A glutamate on a surface loop of 8-oxo-dGTP diphosphatase from Bacillota is touched by both chains of the antibody Fv considered here. All structures and binding outcomes below are computed predictions, and none comes from an assay.

Target: MKQVTAAIIRQDNKVLIAQRAADDECGLLWEFPGGKLEEGETPEECITREIKEELNLDVEVIDIFTTSIYRYNSQDIKFTVFNVRLIGGNLRLNVHNQVKWVDINQLKNYNFMPADIEFVEKLVRDV

Starting Fv: VH: EVQLLESGGGLVQPGGSLRLSCAASGFTLIDFRMSWVRQAPGKGLEWVSSIIGDRAYTYYADSVKGRFTISRDNSKNTLYLQMNSLRAEDTAVYYCARGQHLLFVDDPDSHVWGQGTTVTVSS VL: QAVLTQPASLSASPGASASLTCTLRSGSGLRIGNVYWYQQKPGSPPQYLLRYKSDSRKQQGSGVPSRFSGSKDASANAGILLISGLQSEDEADYYCMIIHNGVRVFGGGTKLTVL

Structure prediction before any mutation:
């Protein structure tokens, strides 16, 4: 089973969202940062690594925000979204066009990757 | 087996309208970036329009903005291109193209093209 | 407006290599990023070959022989499709494509003849 992780990084009533690169097929759509699980890696290790690689930020996993399972080509893809705490690092955009700290009630004003829309809806609902 | 089958092409007068369809099988349209790409006789490829995701974010080439509308019917797994105010320069083979999978972005099988449908705009 | 320029034609012998260039020009000085490559044979739809951004961010299409590869010439602001060990079946039209801000731009295509 293929696994993908993402992070909800909060500061007060804001969350960190990241814009995909302009040259990407889904360029300029917004997402919660994350990536694919590597062999031998836990989902928690994966999200910590991905946030460091993509943004140069250090995060600590708090708990699971949500999970989703998608079926593609007779394979299941498990998406695990973590609540994380920002604990350090210096922001550097290694892959994204930009990032923003956005109030949860303003997330509807952003065009998200399709998979991330579910996470936005849950964030709004959970307030 | 993944397939894209375009239909709805034909002969139409300038100023007329036509709706193209692309029936998809073997996959779910909303999981992929879907596009229309055209090729005029003896010419190269020209991107026309794309649609992405559940919220159906749409993008258009400047040459077709305001005249063409991309859409899809998820219950029929079918992509559409509504073409209005047609001009002679819209004459082309229109291809339905599947692009990147929106969740499985490294899929080497992701890119698929249909066989095309011919639109001729002339008096 | 971004424009991709490809030479209209190129000829090479069987067994040789062909290097197909795709040069990006824009008023804004946009630097070439991800470059997508397609092959089209007469009477057929295009087929995806590969994409190339860097050696760590590239993808070969399924079933595409390893003799097809991508690279960049940063000084020329160009993508390059290299076809080594040319075979007669490689005779086709080749298109490059880029994406910028959701907009896709194709090059004009190169007709490759294998003599």
């Amino acid at each position: 089973m293929k696994q993908v992780t993402a992070a909800i990084i909060r500061q007060d009533n804001k969350v960190l969202i990241a814009q995909r690169a302009a040259d990407d097929e889904c360029g300029l759509l917004w997402e919660f940062p994350g990536g694919k699980l590597e062999e031998g890696e836990t989902p928690e290790e994966c999200i910590t690594r991905e946030i460091k690689e993509e943004l140069n930020l250090d995060v600590e996993v708090i708990d699971i925000f949500t999970t989703s399972i998608y079926r593609y080509n007779s394979q299941d893809i498990k998406f695990t979204v973590f609540n994380v705490r920002l604990i350090g690092g210096n922001l550097r955009l290694n892959v994204h066009n930009q990032v923003k700290w956005v109030d949860i009630n303003q997330l509807k004003n952003y065009n998200f990757m399709p998979a991330d829309i579910e996470f936005v809806e849950k964030l709004v609902r959970d307030v | 087996e993944v397939q894209l089958l375009e239909s709805g092409g034909g002969l139409v007068q300038p100023g007329g309208s036509l709706r193209l369809s692309c029936a998809a099988s073997g996959f779910t349209l909303i999981d992929f970036r879907m596009s229309w790409v055209r090729q005029a006789p003896g010419k190269g490829l020209e991107w026309v329009s794309s649609i992405i995701g559940d919220r159906a974010y749409t993008y258009y080439a400047d040459s077709v903005k305001g005249r063409f509308t991309i859409s899809r019917d998820n219950s029929k797994n079918t992509l559409y291109l509504q073409m209005n105010s047609l001009r002679a320069e819209d004459t082309a083979v229109y291809y339905c193209a599947r692009g990147q999978h929106l969740l499985f972005v490294d899929d080497p099988d992701s890119h698929v093209w249909g066989q095309g449908t011919t639109v001729t705009v002339s008096s | 407006q971004a424009v991709l320029t490809q030479p209209a034609s190129l000829s090479a012998s069987p067994g040789a290599s062909a290097s197909l260039t795709c040069t990006l020009r824009s008023g804004s000085g946009l630097r070439i990023g991800n470059v997508y490559w397609y092959q089209q044979k007469p009477g057929s739809p295009p087929q995806y070959l590969l994409r190339y951004k860097s050696d760590s961010r590239k993808q070969q299409g399924s079933g595409v022989p390893s003799r097809f590869s991508g690279s960049k010439d940063a000084s020329a602001n160009a993508g390059i499709l290299l076809i080594s060990g040319l075979q007669s079946e490689d005779e086709a039209d080749y298109y490059c494509m880029i994406i910028h801000n959701g907009v896709r731009v194709f090059g004009g295509g190169t007709k490759l003849t294998v003599l």

Numbering is sequential along each chain. HC and LC mark the antibody's heavy and light chains, and the glutamate is target E25. Each round is compared with the reference, the best design so far.

## Round 1: HC 57

Problem: What does removing a hydroxyl in CDR-H2, with HC Y57→F, do?

Solution: The mutation is predicted to be tolerated, and the reference stays. Either ring rests against target N111, so that contact appears not to need the hydroxyl.

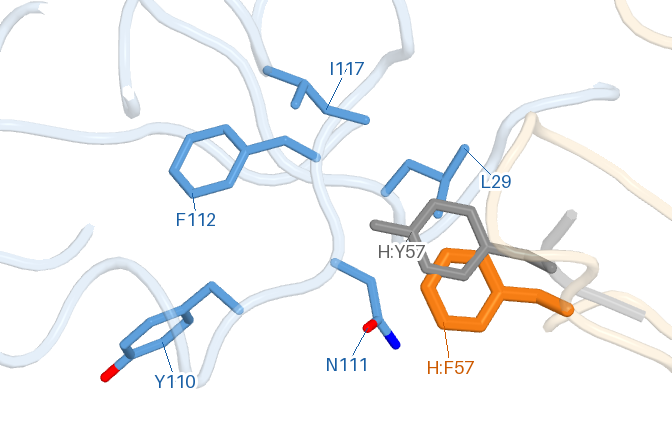
HC Y57→F, with the old side chain gray, the new one orange, and target residues including N111 and F112 blue. Only one of the repeated predictions is pictured each time, with dashes for its possible hydrogen bonds; the text counts only contacts that most of the models share.

## Round 2: HC 53 and 55

Problem: Does relocating an arginine within CDR-H2, through HC G53→R/R55→Y, matter?

Solution: The pair scores level with the reference and is not kept. HC R53 leans on target P114, which glycine only grazes, while HC Y55 takes over the contact with target I117. The fuller packing brings no evident net benefit.

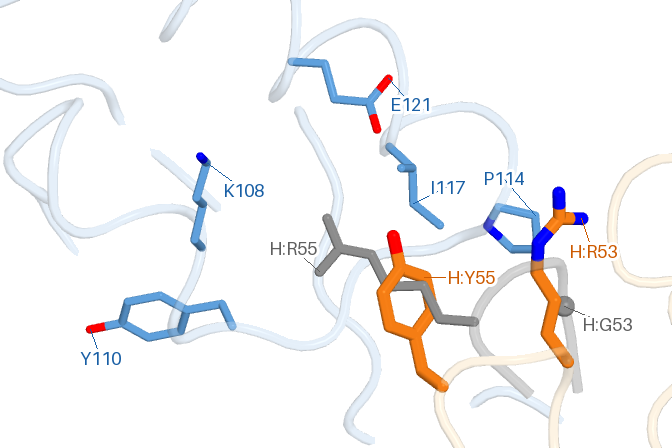
HC G53→R/R55→Y with target K108, Y110, P114, I117 and E121.

## Round 3: HC 53 and LC 57

Problem: How does the added hydrophobic bulk of HC G53→V/LC R57→W, in CDR-H2 and CDR-L2, fare?

Solution: Predicted affinity hardly moves, so the reference stands. Valine, like glycine, only brushes target P114, and tryptophan loses arginine's faint touch on target V95. Neither buries much against the target.

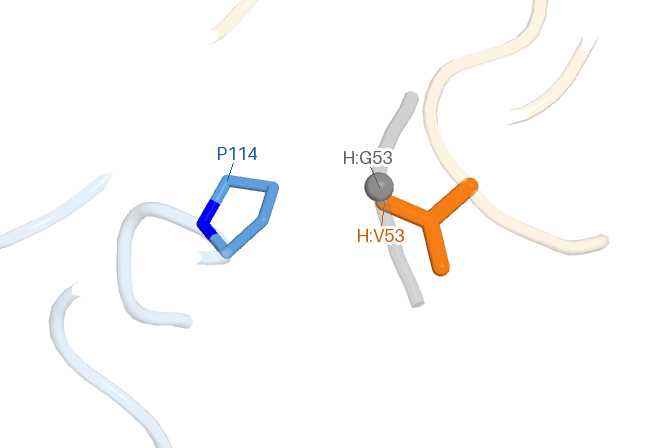
HC G53→V with target P114.

## Round 4: HC 57

Problem: What if HC Y57→T gives up the ring but offers a hydroxyl?

Solution: It scores about even with the reference and is set aside. A hydrogen bond to target N111 replaces ring packing, suggesting that either way of meeting this polar residue serves.

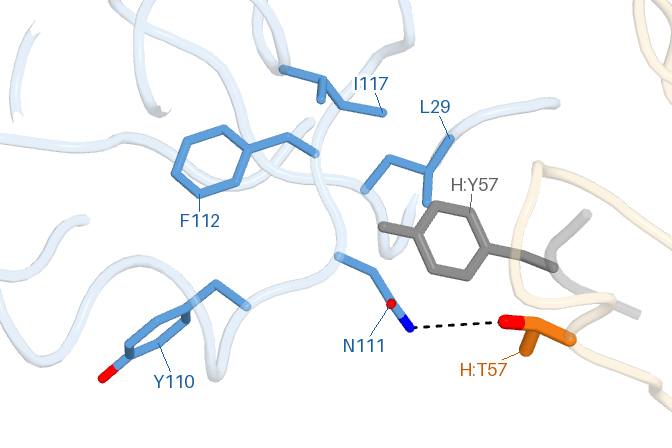
HC Y57→T with target Y110, N111 and F112.

## Round 5: HC 103

Problem: Can moving a methyl branch in CDR-H3, with HC L103→I, make a difference?

Solution: It is expected to enhance affinity, and this design becomes the reference. Isoleucine keeps leucine's contacts with target Y70 and F79 but gives up A115. It may fit those rings more comfortably, though the contacts alone do not explain the gain.

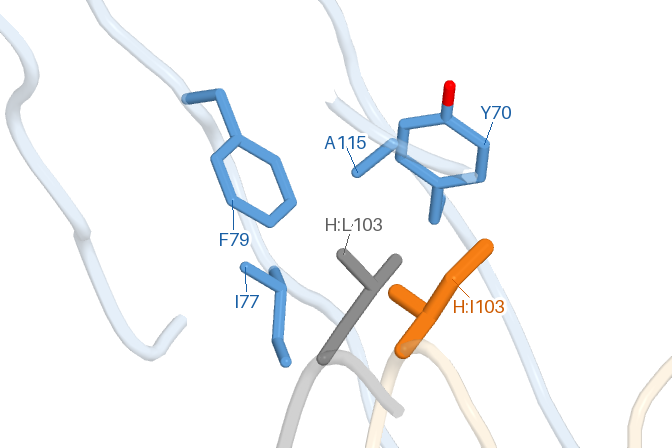
HC L103→I with target Y70, I77, F79 and A115.

## Round 6: HC 102

Problem: What follows when HC L102→Q puts an amide next door?

Solution: The mutation is predicted to be severely damaging and is dropped. Glutamine still meets target P114 and adds C26, but HC F104 loses target R71 and LC N34 loses packing against target D23. A likely cost is stripping water from an amide beside nonpolar residues, with no hydrogen bond in return.

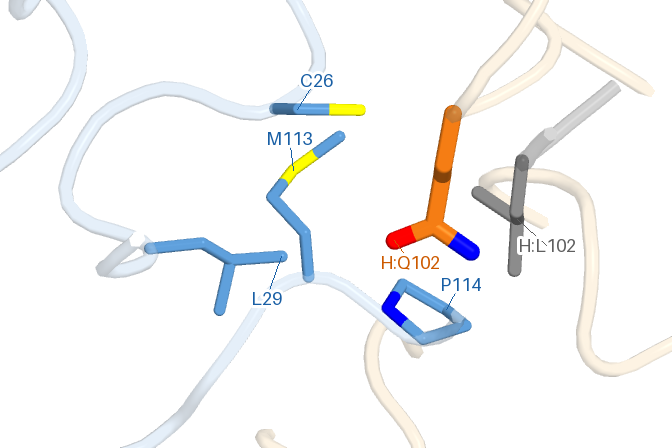
HC L102→Q with target C26, L29, M113 and P114.

## Round 7: HC 103 and LC 104

Problem: How does HC I103→M/LC R104→K, changing both CDR3 loops, compare?

Solution: The pair is predicted to be neutral, leaving the reference in place. Methionine retains target Y70 and F79 and reaches P114 and A115. Lysine forms a salt bridge with target E25, which arginine scarcely reaches. Restraining these flexible side chains may offset the new contacts, but their separate effects are unknown.

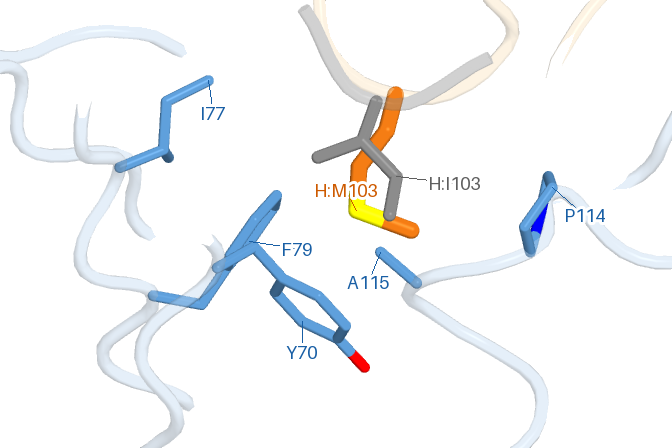
HC I103→M with target Y70, F79, P114 and A115.

## Round 8: HC 32

Problem: What comes of exchanging a CDR-H1 ring for a flexible chain, HC F32→M?

Solution: This is expected to reduce affinity, so phenylalanine stays. Its glancing contact with target Y72 gives way to no lasting contact. So small a loss explains little, and the ring may also support the antibody's own loops.

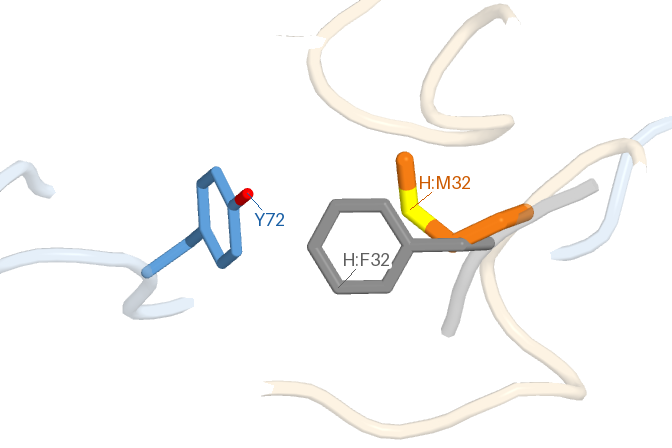
HC F32→M with target Y72.

## Round 9: HC 33 and 102

Problem: Where does HC R33→H/L102→P, spanning CDR-H1 and CDR-H3, land?

Solution: It scores below the reference and is discarded. Histidine preserves the packing and the hydrogen bond to target E25's backbone, and proline still meets target P114. Elsewhere, HC D107 gains target Y72 while HC F104 loses target R71 and Q75. Proline may reshape CDR-H3, but neither mutation can be blamed alone.

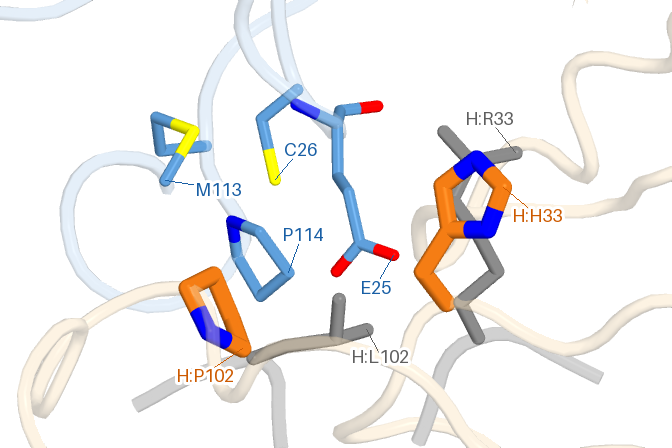
HC R33→H/L102→P with target E25, C26, M113 and P114.

## Round 10: HC 55 and 103

Problem: What happens when HC R55→P/I103→L puts proline in CDR-H2 and returns leucine to CDR-H3?

Solution: The pair is predicted to destabilize the complex, and the reference holds. Proline loses arginine's light contacts with target K108 and Y110, while leucine regains target A115. Undoing round 5 plausibly contributes, and proline's share is unresolved.

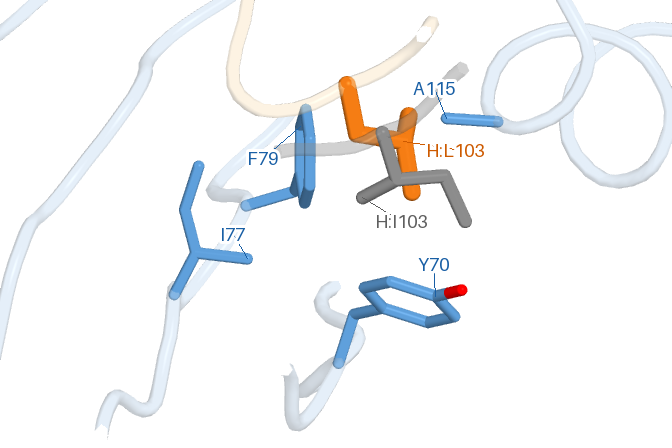
HC I103→L with target Y70, I77, F79 and A115.

## Round 11: LC 102

Problem: What does adding a side chain in CDR-L3, with LC G102→K, bring?

Solution: Lower affinity is expected, so glycine remains. Lysine lies against target L28, which glycine only skims. Leucine offers nothing to a positive charge, and the loop may also need glycine's backbone freedom.

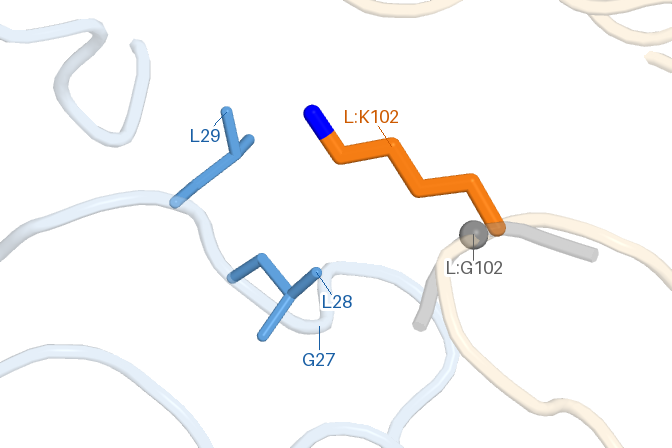
LC G102→K with target G27, L28 and L29.

## Round 12: LC 104

Problem: How does CDR-L3 take a phenol in place of a charge, LC R104→Y?

Solution: The mutation is predicted to be advantageous and joins the reference. Tyrosine hydrogen-bonds to target E25, which arginine hardly contacts. HC H111 also gains a hydrogen bond to that glutamate, while HC R33 stops packing against it. The benefit may come from this whole rearrangement.

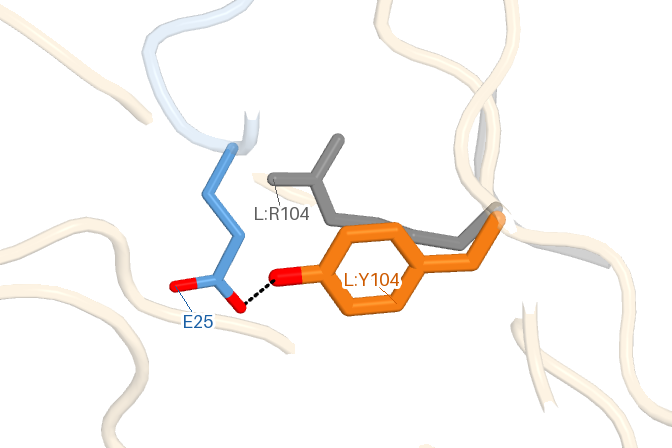
LC R104→Y with target E25.

## Round 13: HC 105

Problem: What is the effect of a new positive charge in CDR-H3, HC V105→K?

Solution: Little change in affinity is predicted, and valine is retained. Valine only brushes target C26 and M113. Lysine makes a salt bridge with target E31 and a backbone hydrogen bond to target K36, but presses against the positive target R20. Attraction and repulsion may cancel.

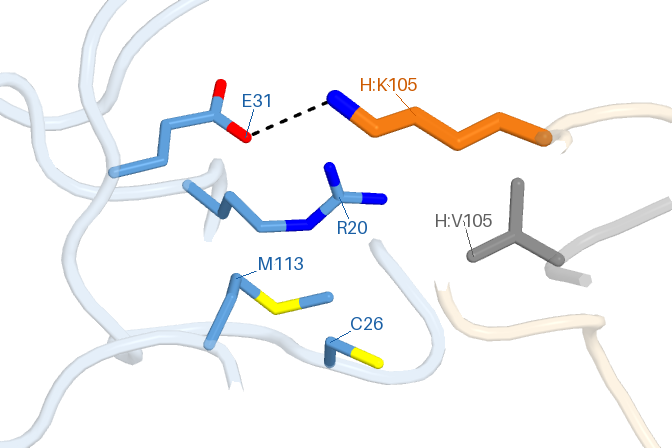
HC V105→K with target R20, C26, E31 and M113.

## Round 14: HC 33 and 54

Problem: What if HC R33→V/D54→Y removes a charge from each of CDR-H1 and CDR-H2?

Solution: Together they are predicted to stabilize the complex, and both enter the reference. Valine packs against target E25 where arginine bonds to its backbone. Tyrosine keeps aspartate's contact with target I117 and adds P114. The backbones of HC I52 and R55 gain hydrogen bonds to target N111, while LC Y104 loses its bond to target E25. Better nonpolar coverage is a plausible reason, though neither mutation is tested alone.

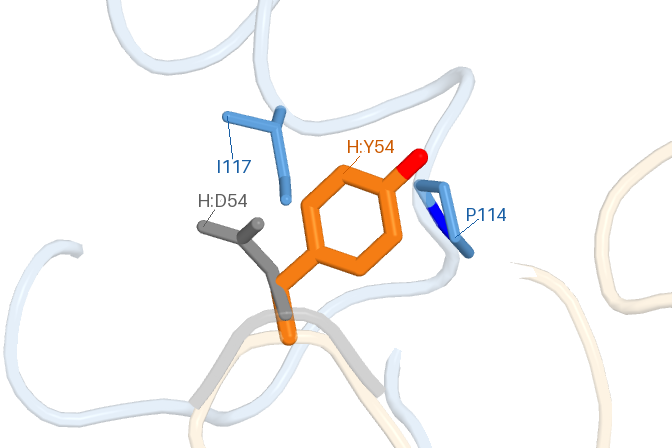
HC D54→Y with target P114 and I117.

## What the target wants

The best design is that of round 14, carrying HC R33→V/D54→Y/L103→I and LC R104→Y. Its predicted binding is far better than the start's, and its interface is modelled with confidence.

Final Fv: VH: EVQLLESGGGLVQPGGSLRLSCAASGFTLIDFVMSWVRQAPGKGLEWVSSIIGYRAYTYYADSVKGRFTISRDNSKNTLYLQMNSLRAEDTAVYYCARGQHLIFVDDPDSHVWGQGTTVTVSS VL: QAVLTQPASLSASPGASASLTCTLRSGSGLRIGNVYWYQQKPGSPPQYLLRYKSDSRKQQGSGVPSRFSGSKDASANAGILLISGLQSEDEADYYCMIIHNGVYVFGGGTKLTVL

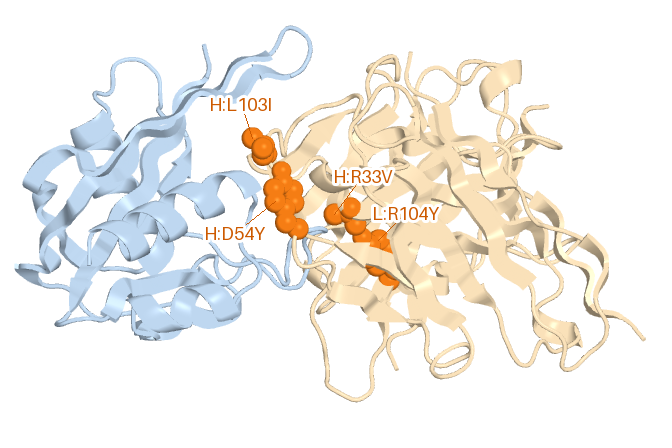
The final complex, with the target pale blue, the binder pale orange, and side chains that differ from the start as orange spheres.

The predictions favor a hydrophobic stretch in CDR-H3: leucine at HC 102 against target L29 and P114, isoleucine at HC 103 against target Y70 and F79, and phenylalanine at HC 104 across the strands bearing target Y72 and I77. Beside it, acidic HC D106 pairs with target K2 and K36.

Around target E25, they favor tyrosine at LC 104 and show no need for a salt bridge, with HC Q100 and H111 supplying hydrogen bonds. Basic LC K53 pairs with target D23. Valine at HC 33 is favored jointly with tyrosine at HC 54, which covers target P114 and I117. HC 53 and 57 appear permissive.

The predictions argue against glutamine at HC 102 above all, and also against methionine at HC 32 and lysine at LC 102. Prolines at HC 55 and 102 are suspect, though seen only in pairs. Extra contacts alone do not reliably improve predicted affinity.